Client: The target is ferredoxin--NADP reductase from Oenococcus oeni: MDNEIFDIAIIGAGPAGLFAQFYAGLRELKTALIEATPRIGGQITALYPEKTILDVAGFLGISGRDLVNELKLQTDLVDSKTFLNSEVTNLKKIASHFEIEINHHASFLAKSVIIASGNGSFSPRKIDVPGSSEAEQSGMLTYLLPGLSEVADKDFAVVGGGNTAVDYAVELIDHDCHVSLIHRRDNFRAMESSVTKLKNSRRTNFLTPMKITGLSPKKEKLEIELQSVPDGAVKRVSVDRLIGGFGFTASSRTINQWEEFPEQFNQGFLTNEAQMTSIAGIFAIGDASIYPGKSDLIATAFGEAPTAINQAVNYFDPDRGGPQHSTSLNKKEVFKHDRIKSRYNS

The starting minibinder is: SEKVTIRIEGDSPEALEKALWEILERALELGGEVYIEWEGNELTIEVEGLPKEALERIKELAEKIARETGVKVKIRIKEEK

Backbone model:
């Protein structure tokens, strides 16, 4: 790692970063995709995994999770490196290269940089009660919906009173689960139609006004200790899983501490038409970029990614020229993939 | 420690989402920790981990957004004990 030189380092593994990695691979560039969290997907995976997105070209509606899965399949077709659990803690110009410091310790060099992440990372707000660490370790306490293909007839509890918790409960009911919905108040502050759906379902059990005071994972079930908010009376229930729906915590990372920190405007890195920032050789796309007339859409980010990749090549290898013809971008190895092979050779 | 709680109410989900992102990005730029919850037509944003002066800037941004977009904003700055 310390002696490895990449053509392009891409910071952030949201939709924009994933597509940039794929496109760079089609251009046969040596790339590193760097993601601070344990998983790809960025804000979509963190905030809206099940939300249907209507304005991604080529899809008649696609969930955030499914979109990220399709982008991952694309990146798996190219020879590139992905570094998860890897926070970029400094960016420094060294001669004609950029030194990218990872987790305050490791570093590597790149000829150019594409910033494809915002200024923070997102994680769900977690419950902190006796037994919550053990419940989470066992897999019985989570903060995102599980895969929904194998959940029918399971008993879930969902805790929270806003749209996150109510949306989780509705999705579980729609997949034939039983749901105990736990909240410290009798009323939910969520979409009225969703709350009405839950109140009309025989699969919903409202445990309100109550708060969770303890969790005890057992062999097959999670025991939840509840306390009535008005009078302190204790109740215990047993479920297969508990899902926390408290919203999300976002925190700043170290981006604003980088030695090479490009000029910002309205929380984005100001870019020109080449997606280049105020620092030559550093580009920004997707949520990281701002310019006059920018539309904050995934579709826009997908157009920005090829522009930034091709302009990065022009920056570090100007004699190479513009993007190759489409036939030069089609690698034989890509065409061997089962999904592409069956479509192409049928 | 001090925090600002911003409650934003509006009939347009698009206006609420735009307000969320403007406040969130500013708070993160300043180094804050942000809690976010959406409750019907009301958005709750809590920002902490910032000096009082930075929290006042977040408040001023939220008030500006209310004037420009017509969303209703209720803001408290509170010292946590």
């Amino acid at each position: 790692m310390d002696n490895e030189i990449f053509d392009i380092a891409i910071i952030g593994a949201g939709p924009a970063g994933l597509f940039a990695q794929f496109y760079a691979g089609l251009r046969e560039l040596k790339t590193a995709l760097i993601e601070a969290t344990p998983r790809i997907g960025g804000q979509i995976t963190a905030l809206y995994p099940e939300k249907t997105i209507l304005d991604v070209a080529g899809f008649l509606g696609i969930s955030g999770r499914d979109l990220v899965n399709e982008l991952k399949l694309q990146t798996d077709l190219v020879d590139s490196k992905t570094f998860l659990n890897s926070e970029v803690t400094n960016l420094k110009k060294i001669a004609s290269h950029f030194e990218i410091e990872i987790n305050h310790h490791a570093s590597f060099l790149a000829k150019s940089v594409i910033i494809a992440s915002g200024n923070g990372s997102f994680s769900p707000r977690k419950i902190d009660v006796p037994g919550s660490s053990e419940a989470e370790q066992s897999g019985m306490l989570t903060y995102l919906l599980p895969g929904l293909s194998e959940v029918a007839d399971k008993d879930f509890a969902v805790v929270g009173g806003g749209n996150t918790a109510v949306d989780y409960a509705v999705e579980l009911i729609d997949h034939d689960c039983h749901v105990s919905l736990i909240h410290r108040r009798d009323n939910f502050r969520a979409m009225e139609s969703s709350v009405t759906k839950l109140k009309n379902s025989r699969r919903t059990n409202f445990l309100t006004p109550m708060k969770i005071t303890g969790l005890s994972p057992k062999k097959e079930k999670l025991e939840i200790e509840l306390q009535s908010v008005p009078d302190g009376a204790v109740k215990r229930v047993s479920v297969d899983r508990l899902i926390g729906g408290f919203g999300f915590t976002a925190s700043s990372r170290t981006i604003n501490q980088w030695e090479e920190f490009p000029e910002q405007f309205n929380q984005g890195f100001l870019t020109n038409e080449a997606q280049m920032t105020s620092i030559a050789g550093i580009f920004a796309i997707g949520d990281a970029s701002i310019y006059p007339g920018k539309s904050d859409l995934i579709a826009t980010a997908f157009g920005e990614a090829p522009t930034a990749i091709n302009q990065a090549v022009n920056y570090f290898d100007p004699d190479r020229g513009g993007p190759q013809h489409s036939t030069s971008l089609n690698k034989k190895e890509v065409f061997k993939h089962d999904r592409i092979k069956s479509r192409y050779n049928s | 420690s001090e925090k600002v709680t911003i409650r934003i109410e509006g009939d347009s989900p698009e206006a609420l989402e735009k307000a969320l992102w403007e406040i969130l990005e500013r708070a993160l730029e300043l180094g804050g920790e942000v809690y976010i919850e959406w409750e019907g037509n009301e958005l709750t944003i809590e920002v902490e981990g910032l000096p009082k002066e930075a929290l006042e800037r977040i408040k001023e941004l939220a008030e500006k957004i209310a004037r420009e977009t017509g969303v209703k904003v209720k803001i408290r700055i509170k010292e946590e004990k």

Consultant: All the structures and binding outcomes here are computed predictions, not measurements.

Client: What happens with W to Y at position 21 and E to D at position 37 of the binder?

Consultant: Predicted binding is unchanged and poor. The swaps shrink a ring in the first helix and shorten an acid in the second strand, but neither this design nor the start settles reliably on the target, so there are no contacts to compare. Neither swap is kept.

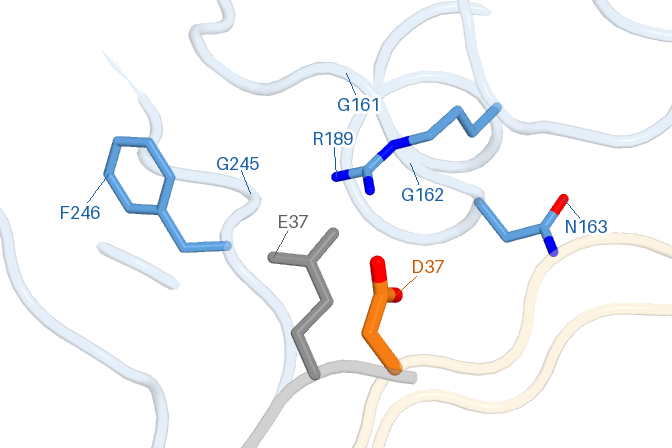
E to D at position 37, with the old side chain gray, the new one orange and target residues, including G162, N163 and R189, blue. In every panel, a dashed line is a polar contact in that particular model; the discussion ignores those that don't recur across predictions.

Client: And W to Y at position 21 with T to W at position 44?

Consultant: The prediction is just as poor, although this becomes the working design, carrying Y21 and W44 forward. Position 44, in the third strand, trades a small polar side chain for a bulky ring, and the binder's placement remains uncertain.

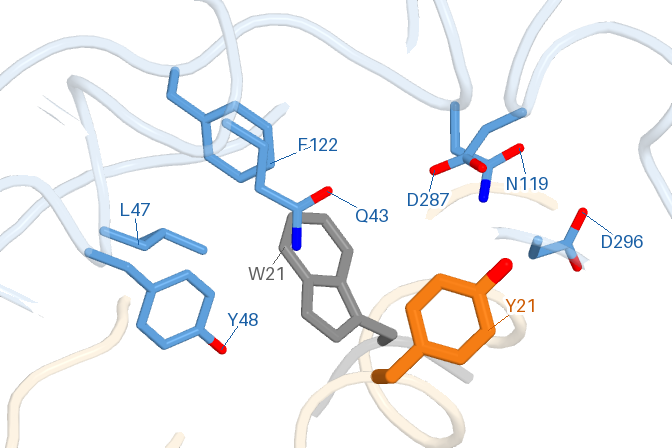
W to Y at position 21, shown with target L47, Y48, N119 and D287.

Client: What about W to L at position 38?

Consultant: It comes out about level in the prediction. With either a ring or a branched aliphatic side chain at this second-strand position, there is no dependable interface to interpret. W38 stays.

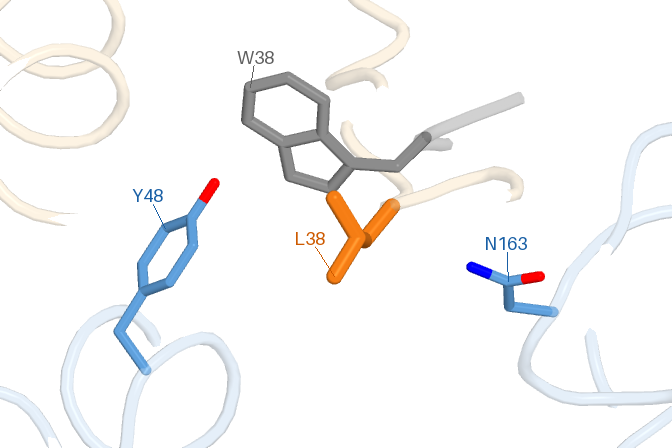
W to L at position 38, with target Y48 and N163.

Client: Take I to M at position 36 and E to Q at position 39.

Consultant: Predicted binding stays equally poor. The second strand gains a more flexible hydrophobic side chain and loses a negative charge, yet the binder still finds no clear seat. Both swaps are dropped.

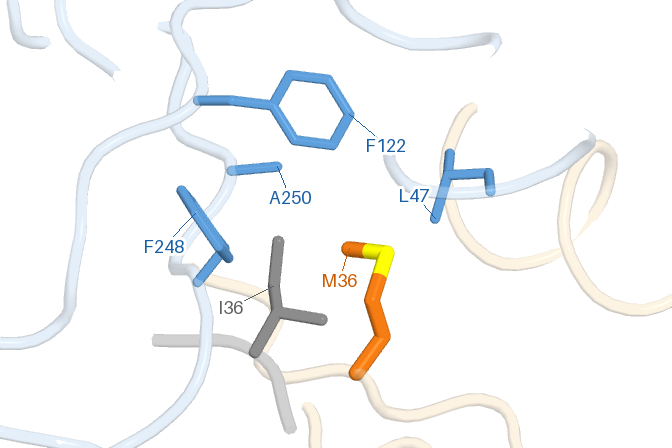
I to M at position 36, among target L47, F122, F248 and A250.

Client: How about E to Y at position 29 and I to F at position 36?

Consultant: Predicted binding is far stronger, and this becomes the working design. The binder now has a defined placement. Its F36 rests against target F122 and F248 and forms a backbone hydrogen bond with F248, as neighboring strands do. A flat ring plausibly fits those aromatic residues better than isoleucine or methionine. Y29, in the first helix, makes no consistent target contact, so F36 looks the likelier cause, though the swaps arrive together.

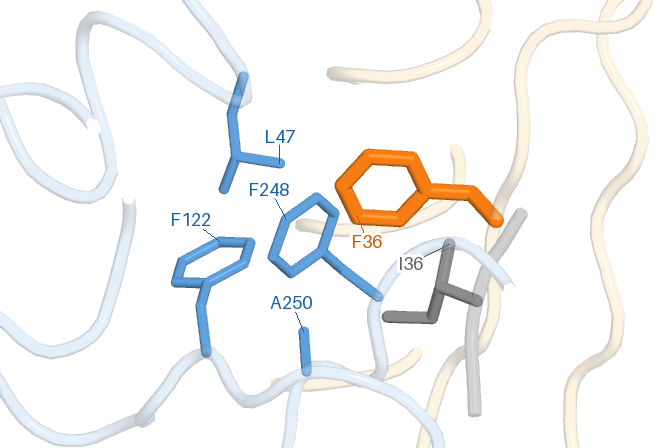
I to F at position 36, with target L47, F122, F248 and A250.

Client: What follows from G to A at position 10, Y to W at position 21 and E to R at position 25?

Consultant: That design comes out far behind in the prediction and is set aside. Beforehand, binder Y21 lies against target L47 and Y48, E25 only grazes Y48, and G10 sits in a loop without lasting target contact. Afterward, the placement is uncertain again. Tryptophan might crowd the interface, or alanine might strain the loop, but this design alone cannot separate the three swaps.

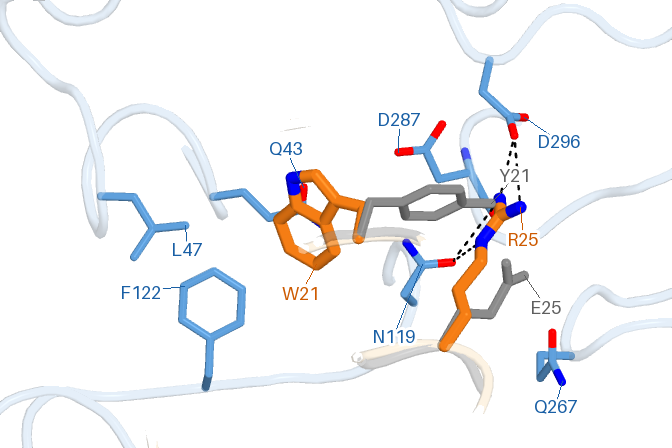
Y to W at position 21 and E to R at position 25, with the old binder overlaid on the new pose near target L47, N119, D287 and D296.

Client: Suppose we make F to I at position 36 and W to T at position 44.

Consultant: Predicted binding is greatly reduced, so the working design stands. The binder gives up the ring that meets target F122 and F248 and no longer docks convincingly, even with Y29 present. W44 has no stable target contact to lose, which again suggests position 36 without isolating it.

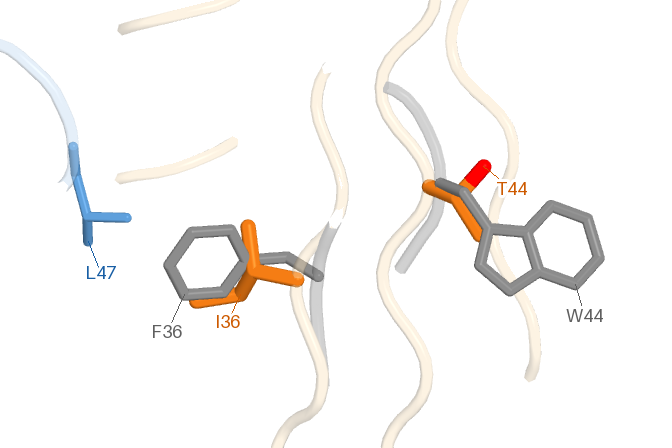
F to I at position 36 and W to T at position 44, with target L47 and the old binder overlaid on the new pose.

Client: And Y to E at position 29, F to I at position 36 and W to E at position 44?

Consultant: This is a far poorer predicted binder, and nothing is kept. Its placement is unreliable. Of the replaced residues, only F36 consistently touches the target, so losing that ring is the simplest explanation, although the added negative charges could contribute.

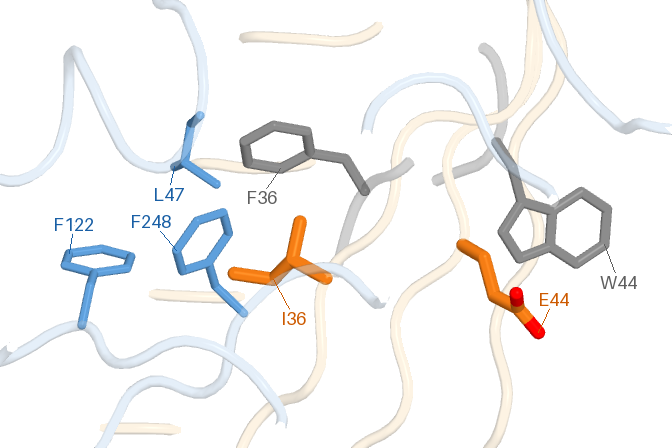
F to I at position 36 and W to E at position 44, with target L47, F122 and F248.

Client: What does E to R at position 25 do alone?

Consultant: The predicted effect is positive, and R25 joins the working design. Where glutamate merely brushes target Y48, arginine lies along N119 and Q267 and forms a salt bridge with D296. Its length and positive charge appear to suit this acidic neighborhood. Binder Y21 also leaves target L47 and hydrogen bonds to D287, while binder E17 gains contact with Y48.

This suggests that the earlier setback involving R25 comes from A10, W21 or the combination.

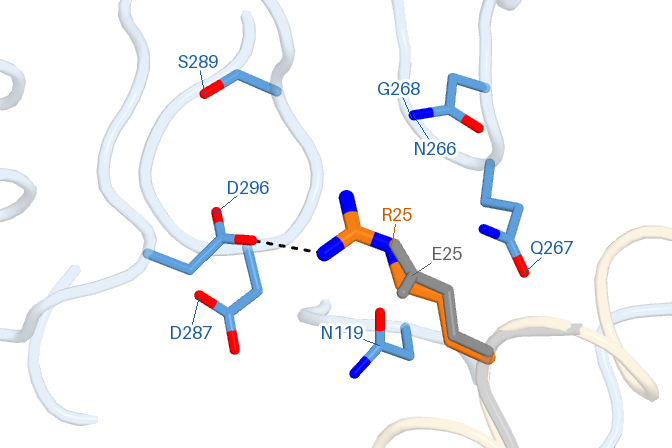
E to R at position 25, with the old binder overlaid on the new pose beside target N119, Q267, D287 and D296.

Client: What about R to E at position 25 with W to F at position 38?

Consultant: Predicted binding is weaker, and neither swap is kept. The salt bridge to target D296 disappears, leaving E25 just skimming N266, and binder Y21 loses its hydrogen bond to D287. F38 preserves tryptophan's packing and backbone hydrogen bond with target N163 and adds contact with Y48, so the charge reversal is the more probable cause.

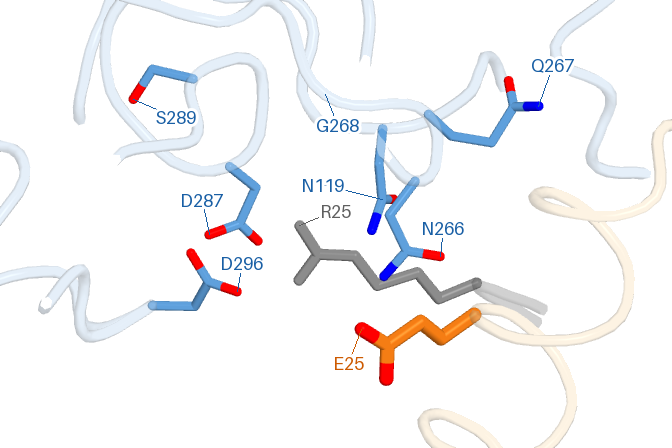
R to E at position 25, with target N119, N266, Q267 and D296.

Client: And W to F at position 38 with T to L at position 69?

Consultant: It comes out slightly behind in the prediction, so W38 and T69 stay. Either ring at 38 holds target N163, and position 69, in the second helix, makes no steady contact either way. Elsewhere, binder E33 gains a salt bridge to target R253, while Y21 loses its bond to D287. The contacts at the swapped positions don't explain the small decline.

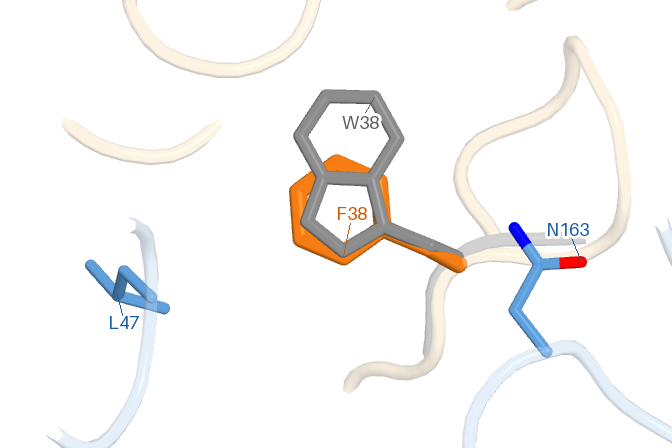
W to F at position 38, beside target L47 and N163.

Client: How does F to W at position 36 fare?

Consultant: Predicted binding is essentially unchanged, and F36 stays. Tryptophan keeps the packing on target L47, F122 and F248 and the backbone hydrogen bond, reaching T249 and A250 while leaving A46. Other contacts shift both ways, including loss of the salt bridge between binder E17 and target K51. The site seems to accept either aromatic, with no net reward for extra size.

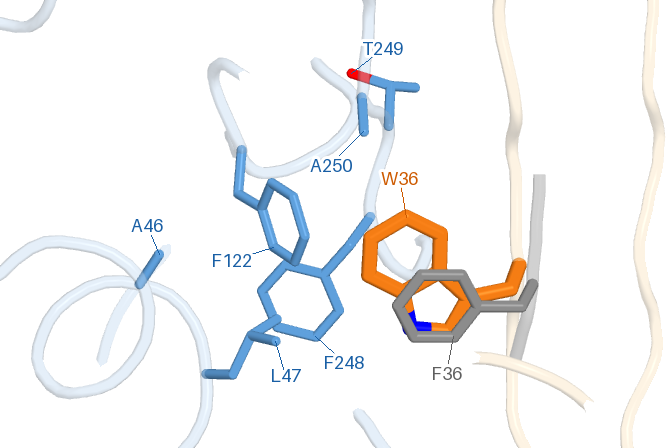
F to W at position 36, among target A46, L47, F122, F248, T249 and A250.

Client: Consider R to S at position 26 and L to Q at position 28.

Consultant: The predicted effect is strongly negative, and both swaps are discarded. In the working design's first helix, L28 nestles against target N119, A250 and S251, with a backbone hydrogen bond to S252, and R26 makes one to Q267. After the swaps, the binder has no trustworthy placement. Polar glutamine may replace leucine's packing poorly, and serine may destabilize the helix. Either or both could be responsible.

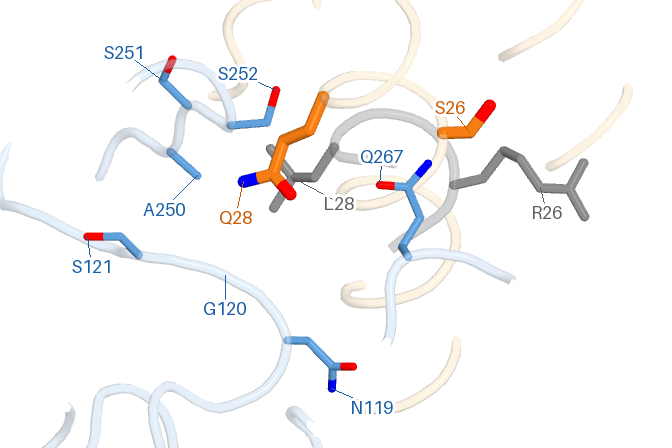
L to Q at position 28 and R to S at position 26, with target N119, A250, S251, S252 and Q267.

Client: What about W to Y at position 44?

Consultant: The prediction is about even, and W44 stays. Neither ring makes sustained contact with the target, which may be why the swap is tolerated. Elsewhere, binder E33 gains a salt bridge with target R253 and Y21 loses its hydrogen bond to D287, among shifts with little net effect.

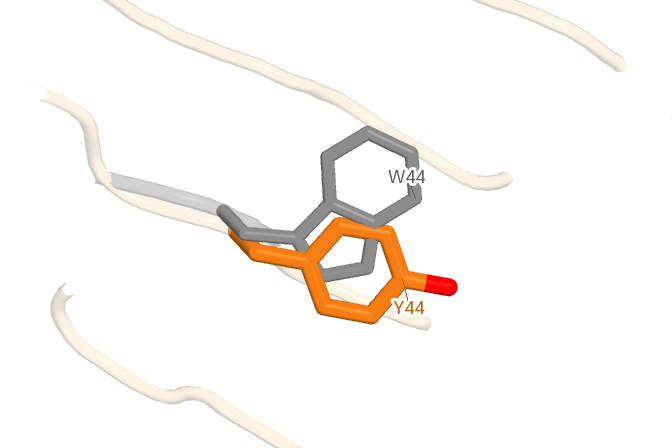
W to Y at position 44, with no target residue near enough to draw.

Client: Which design is best overall?

Consultant: The one made by adding R25 alone to the working design: SEKVTIRIEGDSPEALEKALYEILRRALYLGGEVYFEWEGNELWIEVEGLPKEALERIKELAEKIARETGVKVKIRIKEEK

It carries W to Y at position 21, E to R at position 25, E to Y at position 29, I to F at position 36 and T to W at position 44. Its predicted binding is far stronger than the start's, with moderate confidence in the interface.

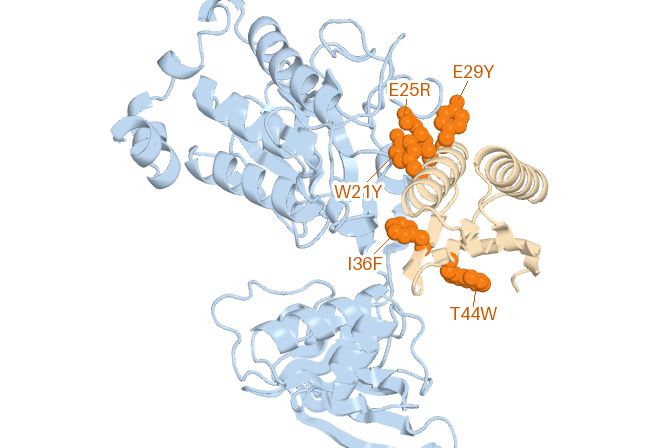
The final complex, with the target pale blue, the binder pale orange and side chains that differ from the start as orange spheres.

Client: So what does this target want from a binder?

Consultant: The predictions favor a strand and a helix working together. On the binder's second strand, V34, F36 and W38 make backbone hydrogen bonds with target A250, F248 and N163. Position 36 favors an aromatic, F or W, against target F122 and F248. Binder E39 and E46 pair with target R189 and R125, though no swap isolates their value.

On the helix, the clearest preference is arginine at 25, facing target D296. The predictions also support keeping Y21, which hydrogen bonds to D287 and D296, and hydrophobic L28 beside R26, although that evidence comes from combined swaps.

They disfavor glutamate at 25 and the designs carrying I36, A10 with W21, or S26 with Q28. Enlarging the ring at 36 or exchanging rings at 44 brings no predicted gain.